Fitting an antibody to a LAGLIDADG homing endonuclease domain

How does an antibody cover a surface that is oily in the middle and charged at the edges? This site, on a LAGLIDADG homing endonuclease domain-containing protein from Agaricomycetes fungi, offers helical nonpolar side chains bordered by loops bearing lysines and aspartates. Burying the nonpolar groups can favor association, but polar groups that lose their water need new partners.

The target sequence is: MNKALKEMLVGVILGDAHIKKTGLNKAFISFEQSIKKLDYLNHLLTITKNEGLSLMNDKLREYTRTDLRNSSISQSGYFRTHSIEQLKPIADLFLDYSGKKVIPLNIAEHLTPRSLAFWIMDDGQHVKNGGLTLCTTPP

The starting antibody Fv is: VH: DVQLQESGPSLVKPSQTLSLTCSVTGDSRRNLALSWIRKFPGNRLEYMGYVFILGYTLYNPSLKSRISITRDTSKNQYYLDLNSVTTEDTATYYCANRSLIYWGQGTLVTVSA VL: DIVLTQSPATLSVTPGNSVSLSCRASQSVDFFLHWYQQKSHESPRLLIKYNSLRASGIPSRFRGRGRGTRFRLSINSVETEDFGMYFCQQFLDLPFTFGGGTKLEIK

Co-folded model of the target and the binder:
């Protein structure tokens, strides 16, 4: 995995990107953003494609969701990778044995200013702790 | 909602260490990193550095020899230490959250003999 | 360091007119640019995040656009509360530099 791709993936996984292990040796990453951020999502797609990850979709999928309780309408863009072996090392870094996202104790070895830039792009307006669990081994 | 508040002395003598505290309240469960920024007289802003929840830091290279940013996880507080200050370090000091969206009110620190 | 050059340094405008403020980066910062407003004795107030998204509570008369090295902040129908300093800031790479600011003042 090249440096530019890893820097982006570290940042987005600390933020909103979803990563999941599939079997013993593969993983996939999926990205979803409001239609208001579609240009940013296209930027992520372009980096992912140019850095050689196999994509499930080569264009963004757009979809509309209606909340049945109040009939509100939201629109999102989405793309994901195939399940691939290239992603196992980064999935191992960020997923515990149960498949839950964690902040690894050695995150400093992987976090760069460019990773921080991608992490800053995700403003944390979602689930508690941004969906992250701190690795709980105290010093 | 995250709220940030800087505190510390308003006057520091040259050659001493400037020490400030940022207290974070509100949604502290989401505050995984914190930045320090300062504004000089004349409206020039300078990013100083940040600390990540596990103690990892990234500093402005121009300050790297003098700066230390740390945190106390039990108190949800963050600290700025700037060593060997001169009158050129007179500025208003701000802390800000990871996304640089929420900023404290700022605290003016004057470096004067 | 990525240098951000804001122009003009000062912009005088009559309330009700529209203005456009420029921020140019010495190298590409992609989408990684914020715009701030700062009035006297206040902390910076985020206006536009990620070059184009208005922050919560920011009136629609503020619009950001750009990507890469050239960014603009537009204020349609300037109101008296809009006068003050405006800064751009890149957050792609350390140090996360700021522009020198544009002072928006009453004509």
């Amino acid at each position: 995995m090249n440096k530019a791709l890893k820097e982006m993936l570290v940042g987005v996984i600390l933020g909103d990107a979803h990563i999941k292990k599939t079997g013993l040796n593969k993983a996939f990453i999926s990205f979803e953003q409001s239609i208001k951020k579609l240009d940013y999502l296209n930027h992520l797609l372009t980096i992912t494609k140019n850095e050689g990850l196999s994509l499930m979709n080569d264009k963004l999928r757009e979809y509309t969701r209606t909340d049945l309780r109040n009939s509100s309408i939201s629109q999102s863009g989405y793309f994901r990778t195939h399940s691939i072996e290239q992603l196992k090392p980064i999935a191992d870094l960020f997923l515990d044995y149960s498949g839950k996202k964690v902040i690894p104790l050695n995150i400093a070895e992987h976090l760069t200013p460019r990773s921080l830039a991608f992490w800053i792009m995700d403003d944390g307006q979602h689930v508690k702790n941004g969906g992250l669990t701190l690795c709980t081994t105290p010093p | 909602d995250v709220q940030l508040q800087e505190s510390g002395p308003s006057l520091v003598k040259p050659s001493q260490t400037l020490s400030l505290t940022c207290s974070v309240t509100g949604d502290s469960r989401r505050n995984l990193a914190l930045s320090w920024i300062r504004k000089f007289p004349g409206n020039r802003l300078e990013y100083m550095g940040y600390v990540f929840i596990l103690g990892y830091t990234l500093y402005n290279p121009s300050l790297k020899s003098r700066i230390s940013i740390t945190r106390d996880t039990s108190k949800n507080q963050y600290y700025l230490d700037l060593n060997s200050v001169t009158t050129e370090d007179t500025a208003t000091y701000y802390c800000a959250n990871r996304s640089l969206i929420y900023w404290g009110q700022g605290t003016l620190v004057t470096v004067s003999a | 360091d990525i240098v951000l050059t804001q122009s003009p340094a000062t912009l005088s405008v009559t309330p009700g007119n529209s203005v456009s403020l420029s921020c140019r980066a010495s190298q590409s910062v992609d989408f990684f640019l914020h715009w701030y407003q700062q009035k006297s004795h206040e902390s910076p107030r985020l206006l536009i995040k990620y070059n184009s998204l208005r922050a919560s509570g920011i009136p629609s008369r503020f619009r950001g656009r750009g990507r890469g090295t050239r960014f603009r902040l537009s204020i349609n129908s300037v109101e008296t509360e809009d006068f003050g300093m405006y800064f751009c800031q890149q957050f792609l790479d350390l140090p996360f530099t700021f522009g020198g600011g544009t002072k928006l003042e009453i004509k």

None of these binders was made or assayed, so every structure and binding effect here is a prediction. Residues are numbered sequentially along each chain, without an antibody numbering scheme. Each variant is compared with the parent, the best design so far.

What does heavy-chain F52->V do to the starting design? It is predicted to diminish binding. The phenylalanine, in CDR-H2, lies against target I103, I107, L111 and W119, whereas valine reaches only W119. Both are nonpolar, so the likely problem is that the short, branched valine covers too little of this patch. The parent is kept.

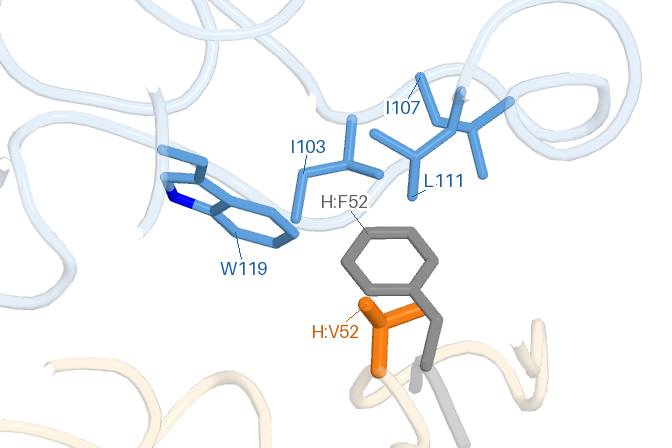
Heavy-chain F52->V beside target I103, I107, L111 and W119, with the old side chain gray, the new one orange and target residues blue. Each close-up shows one of several predicted models, with close polar atoms joined by dashes; some don't hold up in repeat predictions, and the text doesn't count them.

How does heavy-chain R29->V + L32->I + R98->N fare? Predicted affinity falls sharply, and the model cannot place the variant with confidence. In the parent, heavy-chain R29 has no lasting contact, L32 rests on target I103 and W119, and R98 in CDR-H3 lies against target W119 while hydrogen bonding to the backbone of W119 and D122. Asparagine lacks arginine's reach and charge, and isoleucine branches closer to the backbone than leucine. Either change could matter, but this variant cannot separate them, and all three mutations are dropped.

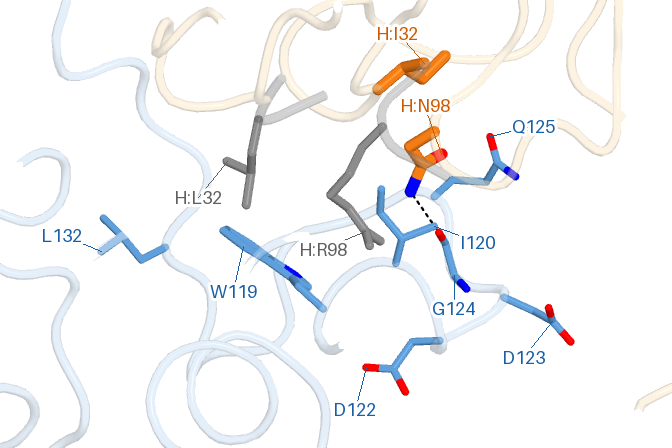
Heavy-chain R98->N + L32->I near target W119, I120, D122 and D123.

What follows from light-chain F96->P alone? The variant is far less likely to bind, by the model, and has no reliable bound position. The CDR-L3 phenylalanine covers L116 and I120 on the target helix. Proline removes that broad ring and also restricts the backbone, so lost packing, a distorted loop or both may be responsible. Phenylalanine stays.

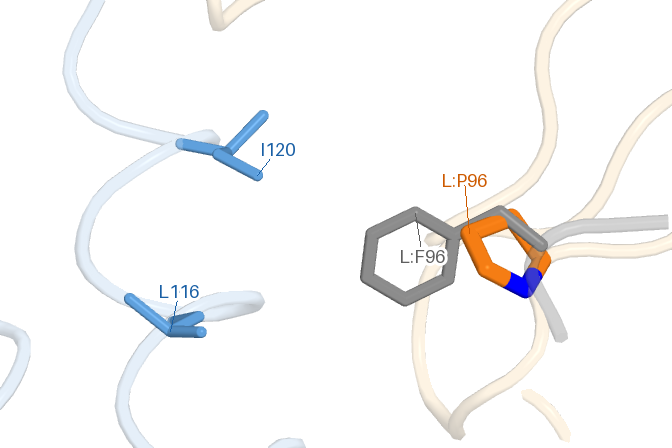
Light-chain F96->P with target L116 and I120.

Consider heavy-chain S99->I + light-chain F32->L + light-chain Y50->M: what is the result? The modelled interface deteriorates badly, leaving no trustworthy arrangement. Heavy-chain S99 only grazes target I120 and D123. Light-chain F32 sits against target A117, F118 and M121, while light-chain Y50 touches K37 and M121 and hydrogen bonds to the backbone of I120 and M121. Two flat rings disappear, along with a hydroxyl that methionine cannot replace. That is a plausible cost, though the bulkier isoleucine may contribute. The parent stands.

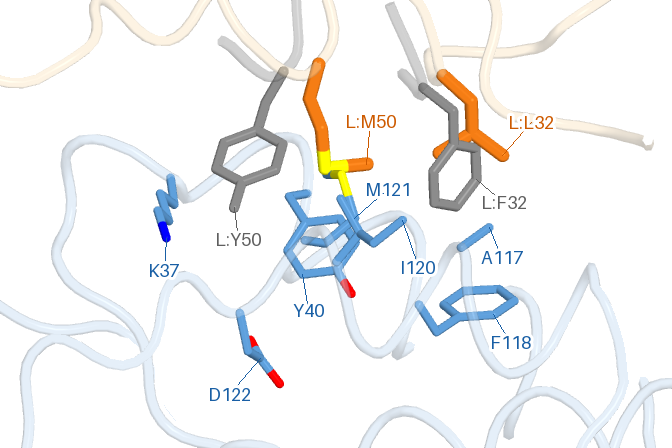
Light-chain Y50->M + F32->L, with the variant overlaid on the earlier design's pose, near target K37, A117, F118, I120 and M121.

What about light-chain D30->W + F32->R, both in CDR-L1? The pair is predicted to be strongly deleterious, and no convincing complex emerges. Light-chain D30 touches target H43, and tryptophan would need much more room there. Arginine would put a positive charge where F32 meets the nonpolar target residues A117, F118 and M121. Crowding and charge burial are both reasonable suspects, and neither mutation is retained.

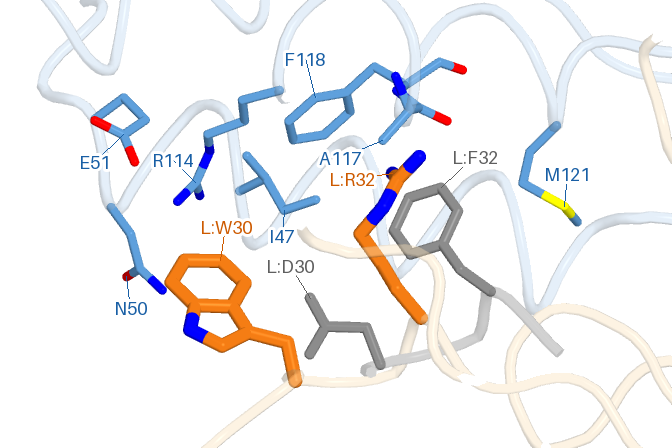
Light-chain F32->R + D30->W near target R114, A117, F118 and M121.

Where does light-chain F32->Y + Y50->F + L92->E lead? Predicted affinity drops steeply, with the binder's placement uncertain. Both rings survive, but light-chain position 32 gains a hydroxyl beside nonpolar partners, and position 50 loses the hydroxyl available for bonding to the target backbone. Light-chain L92, which brushes target P113, R114 and A117, becomes charged. Aromatic character alone evidently does not secure the modelled complex, although no single mutation can be blamed. The starting design remains the parent.

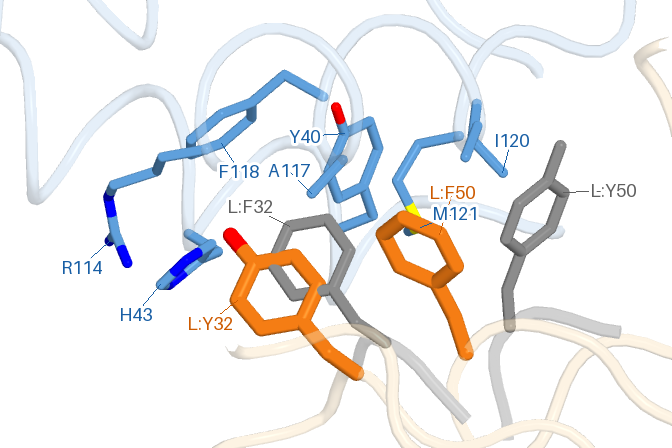
Light-chain Y50->F + F32->Y, with the variant overlaid on the earlier design's pose, near target A117, F118, I120 and M121.

How does the model respond to light-chain K49->Y + A55->E? The pair is predicted to boost binding. Light-chain K49, a framework residue, forms a salt bridge with target D123, while its tyrosine replacement lies against K37 and M121. Light-chain position 55 makes no regular contact in either form. Elsewhere, light-chain Y50 gains a hydrogen bond to target H43 and heavy-chain R98 now rests against D123, though light-chain F32 loses M121. A ring against methionine and the hydrocarbon stem of lysine may be worth more than the salt bridge, but the tyrosine is not tested alone. Both mutations enter the new parent.

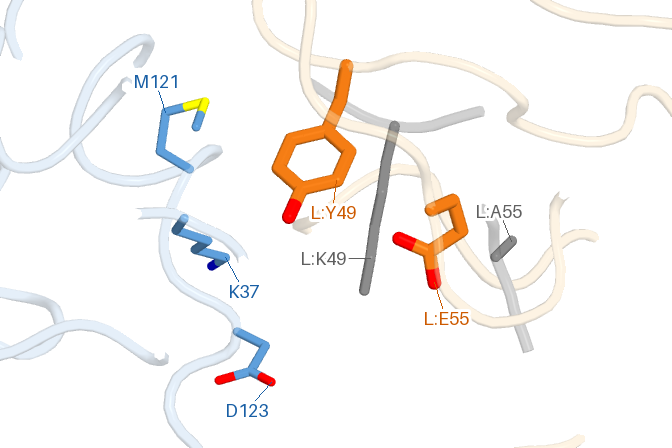
Light-chain K49->Y + A55->E with target K37, M121 and D123.

What happens with heavy-chain R98->E + light-chain D30->P + light-chain L92->M? The modelled interface deteriorates greatly and the binder shifts. Heavy-chain R98 hydrogen bonds to the backbone of target W119, D122 and D123, whereas glutamate loses those bonds and brings a negative charge close to D123. Light-chain P30 gives up a faint contact with target H43. Light-chain M92 keeps leucine's contact with target R114 and adds a backbone hydrogen bond, and light-chain D93 forms a salt bridge to R114. Those gains do not compensate, plausibly because of the repulsion and lost bonds at the acidic loop. The parent is unchanged.

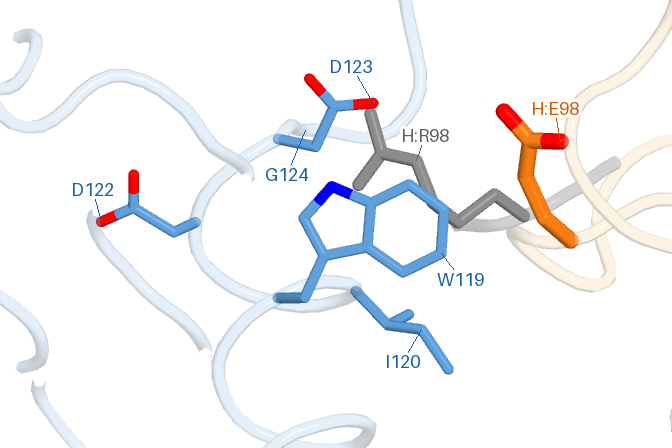
Heavy-chain R98->E near target W119, D122 and D123.

What is the effect of heavy-chain R98->I + light-chain F91->V + light-chain F96->I? By the model, binding becomes much less likely, and no dependable complex is found. Isoleucine cannot reproduce the arginine's side-chain hydrogen bonds. Light-chain F91 covers target A117, I120 and M121, and F96 covers L116 and I120, so shrinking both probably leaves the helix poorly enclosed. With polar bonding and packing altered together, their shares are unknown. The variant is set aside.

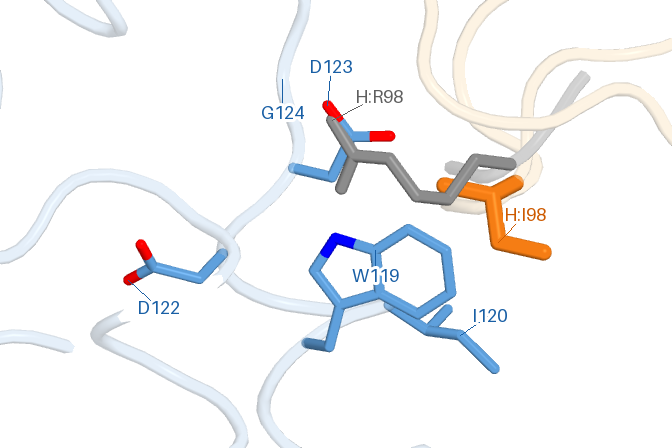
Heavy-chain R98->I near target W119, I120, D122 and D123.

And heavy-chain Y56->L + heavy-chain R98->Y + light-chain F32->Y? This set is predicted to diminish binding severely, again without a settled placement. Heavy-chain Y56 contacts target A108 and L111, and leucine offers them less surface. Tyrosine at heavy-chain 98 is neutral and cannot donate several hydrogen bonds as arginine does. Light-chain position 32 again brings a hydroxyl toward target A117 and F118. The recurring losses suggest that heavy-chain R98 and light-chain F32 matter, though neither is changed in isolation. The parent is retained.

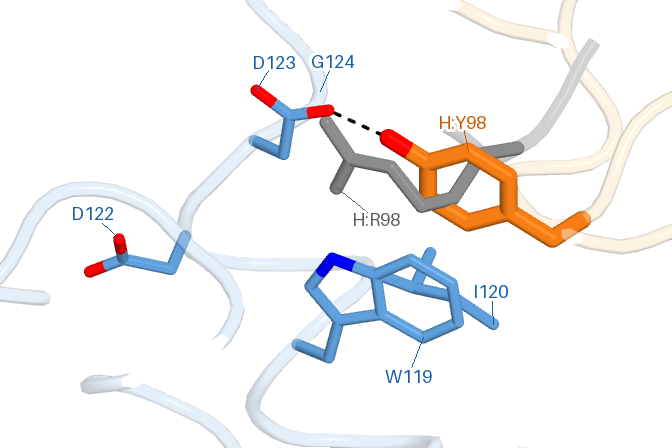
Heavy-chain R98->Y near target W119, D122 and D123.

What comes of heavy-chain A33->L + heavy-chain F52->L + light-chain R54->L? Predicted affinity rises. Heavy-chain A33 has no stable contact in this parent, and leucine just reaches target I120 and D123. Heavy-chain F52, by now touching only target W119, becomes a leucine that skims L111 and L116. Light-chain position 54 has no persistent contact before or after. Heavy-chain R98 trades its bond to the target W119 backbone for one to G124, and heavy-chain S99 gains one to the I120 backbone. The leucines may let the loops settle differently, but such light contacts do not fully explain the gain. Position 52 can at least do without a ring in this setting. All three mutations are carried forward.

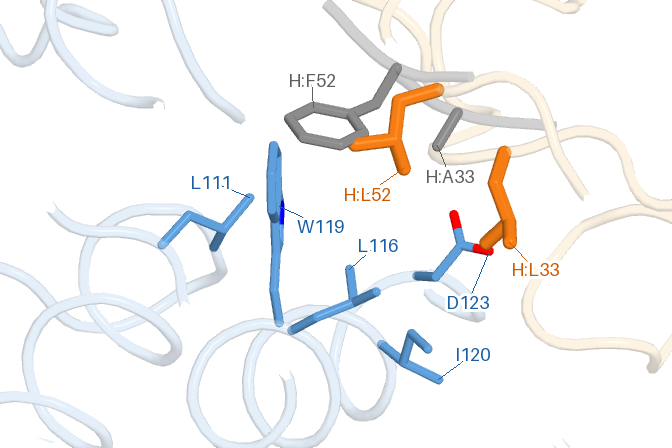
Heavy-chain F52->L + A33->L with target L111, L116, W119, I120 and D123.

How does heavy-chain L54->N + I101->T compare? It is predicted to be highly deleterious. Heavy-chain L54 nestles against target I103 and L134, while asparagine only grazes I103, P104 and I107. Heavy-chain position 101 has no consistent target contact either way, yet the new bonds from heavy-chain R98 and S99 to target G124 and I120 vanish as R98 returns to W119. A polar amide probably suits the oily patch poorly, and threonine may also disturb CDR-H3 indirectly. Neither mutation is kept.

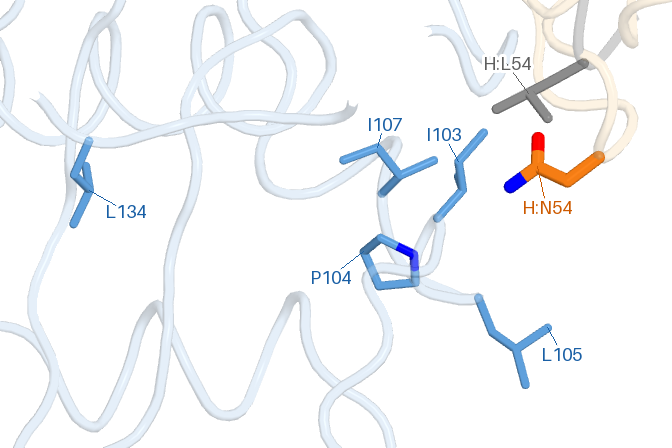
Heavy-chain L54->N near target I103, P104, I107 and L134.

What does heavy-chain L58->F do by itself? The modelled interface improves. Neither side chain makes sustained contact with the target. Heavy-chain L32 and L52 now pack against target I103 and L111 respectively, while heavy-chain L54 loses I103 and R98 switches from target G124 to the W119 backbone. The larger ring may adjust CDR-H2 from within the antibody, but the contacts do not establish a mechanism. This variant becomes the parent.

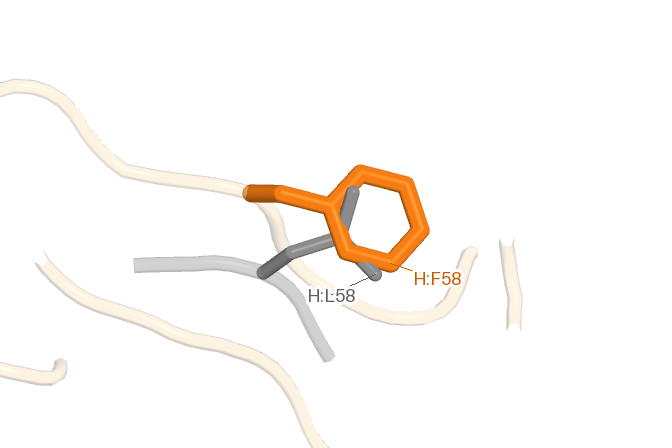
Heavy-chain L58->F, with no target residue close enough to be drawn.

What results from heavy-chain R30->T + light-chain Y49->P + light-chain S52->F? Predicted affinity falls. Heavy-chain position 30 has no steady partner in either design. Proline at light-chain 49 abandons target K37 and M121, while light-chain position 52 goes from brushing D39 to packing against K37, Y40 and M121. Light-chain Y50 loses its contact with target Y40 and its bond to H43, and heavy-chain Y56 loses I107. A ring supplied from another position apparently does not make up for these losses, and proline may strain the framework. The parent stays.

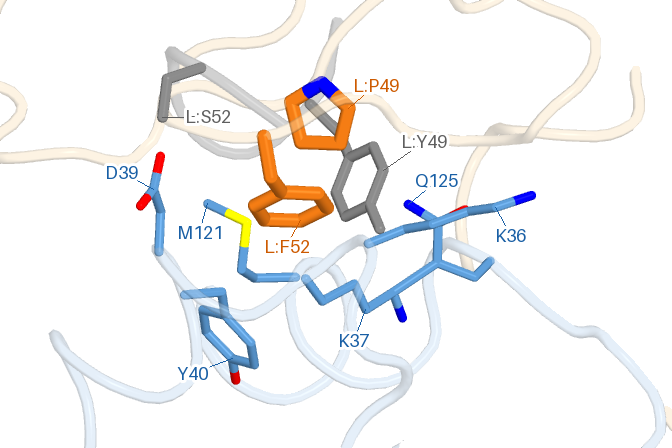
Light-chain S52->F + Y49->P, with the old binder overlaid on the new pose, near target K37, D39, Y40 and M121.

The best design overall therefore carries heavy-chain A33->L + F52->L + L58->F and light-chain K49->Y + R54->L + A55->E. It is far more likely to bind than the start, by the model, and its interface is predicted with confidence.

Its sequence is: VH: DVQLQESGPSLVKPSQTLSLTCSVTGDSRRNLLLSWIRKFPGNRLEYMGYVLILGYTFYNPSLKSRISITRDTSKNQYYLDLNSVTTEDTATYYCANRSLIYWGQGTLVTVSA VL: DIVLTQSPATLSVTPGNSVSLSCRASQSVDFFLHWYQQKSHESPRLLIYYNSLLESGIPSRFRGRGRGTRFRLSINSVETEDFGMYFCQQFLDLPFTFGGGTKLEIK

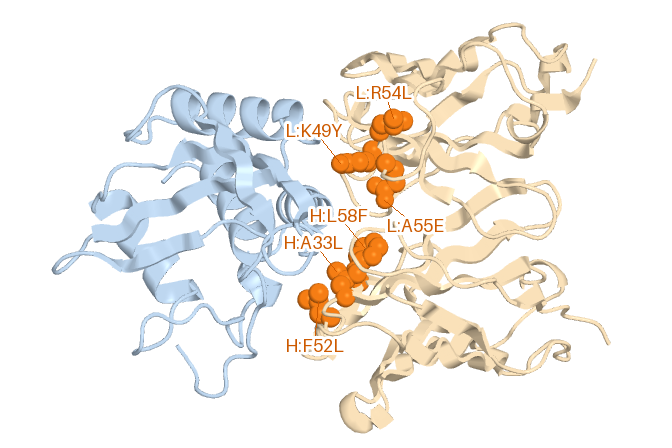
The whole final complex, with the target pale blue, the binder pale orange and side chains that differ from the start shown as orange spheres.

What does this target want from a binder? The predictions favor broad nonpolar coverage of the target helix from L116 to M121, supplied by phenylalanines at light-chain 32, 91 and 96. They favor tyrosines at light-chain 49 and 50, packing around target K37, Y40 and M121, with Y50 hydrogen bonding to H43. On the heavy chain, they favor nonpolar side chains at 32, 33 and 52 through 54 around target I103, L111, L116, W119 and L134, tyrosine at 56 beside I107 and A108, and phenylalanine at 58 despite its lack of direct contact. Heavy-chain 98 appears best served by arginine, which can both lie against target W119 and donate hydrogen bonds to the nearby backbone.

The predictions disfavor valine at heavy-chain 52 and proline at light-chain 96. Less certainly, because the mutations come in groups, they disfavor negative charge beside target D123, polar or charged groups at heavy-chain 54 or light-chain 32, and loss of the light-chain rings that enclose the helix.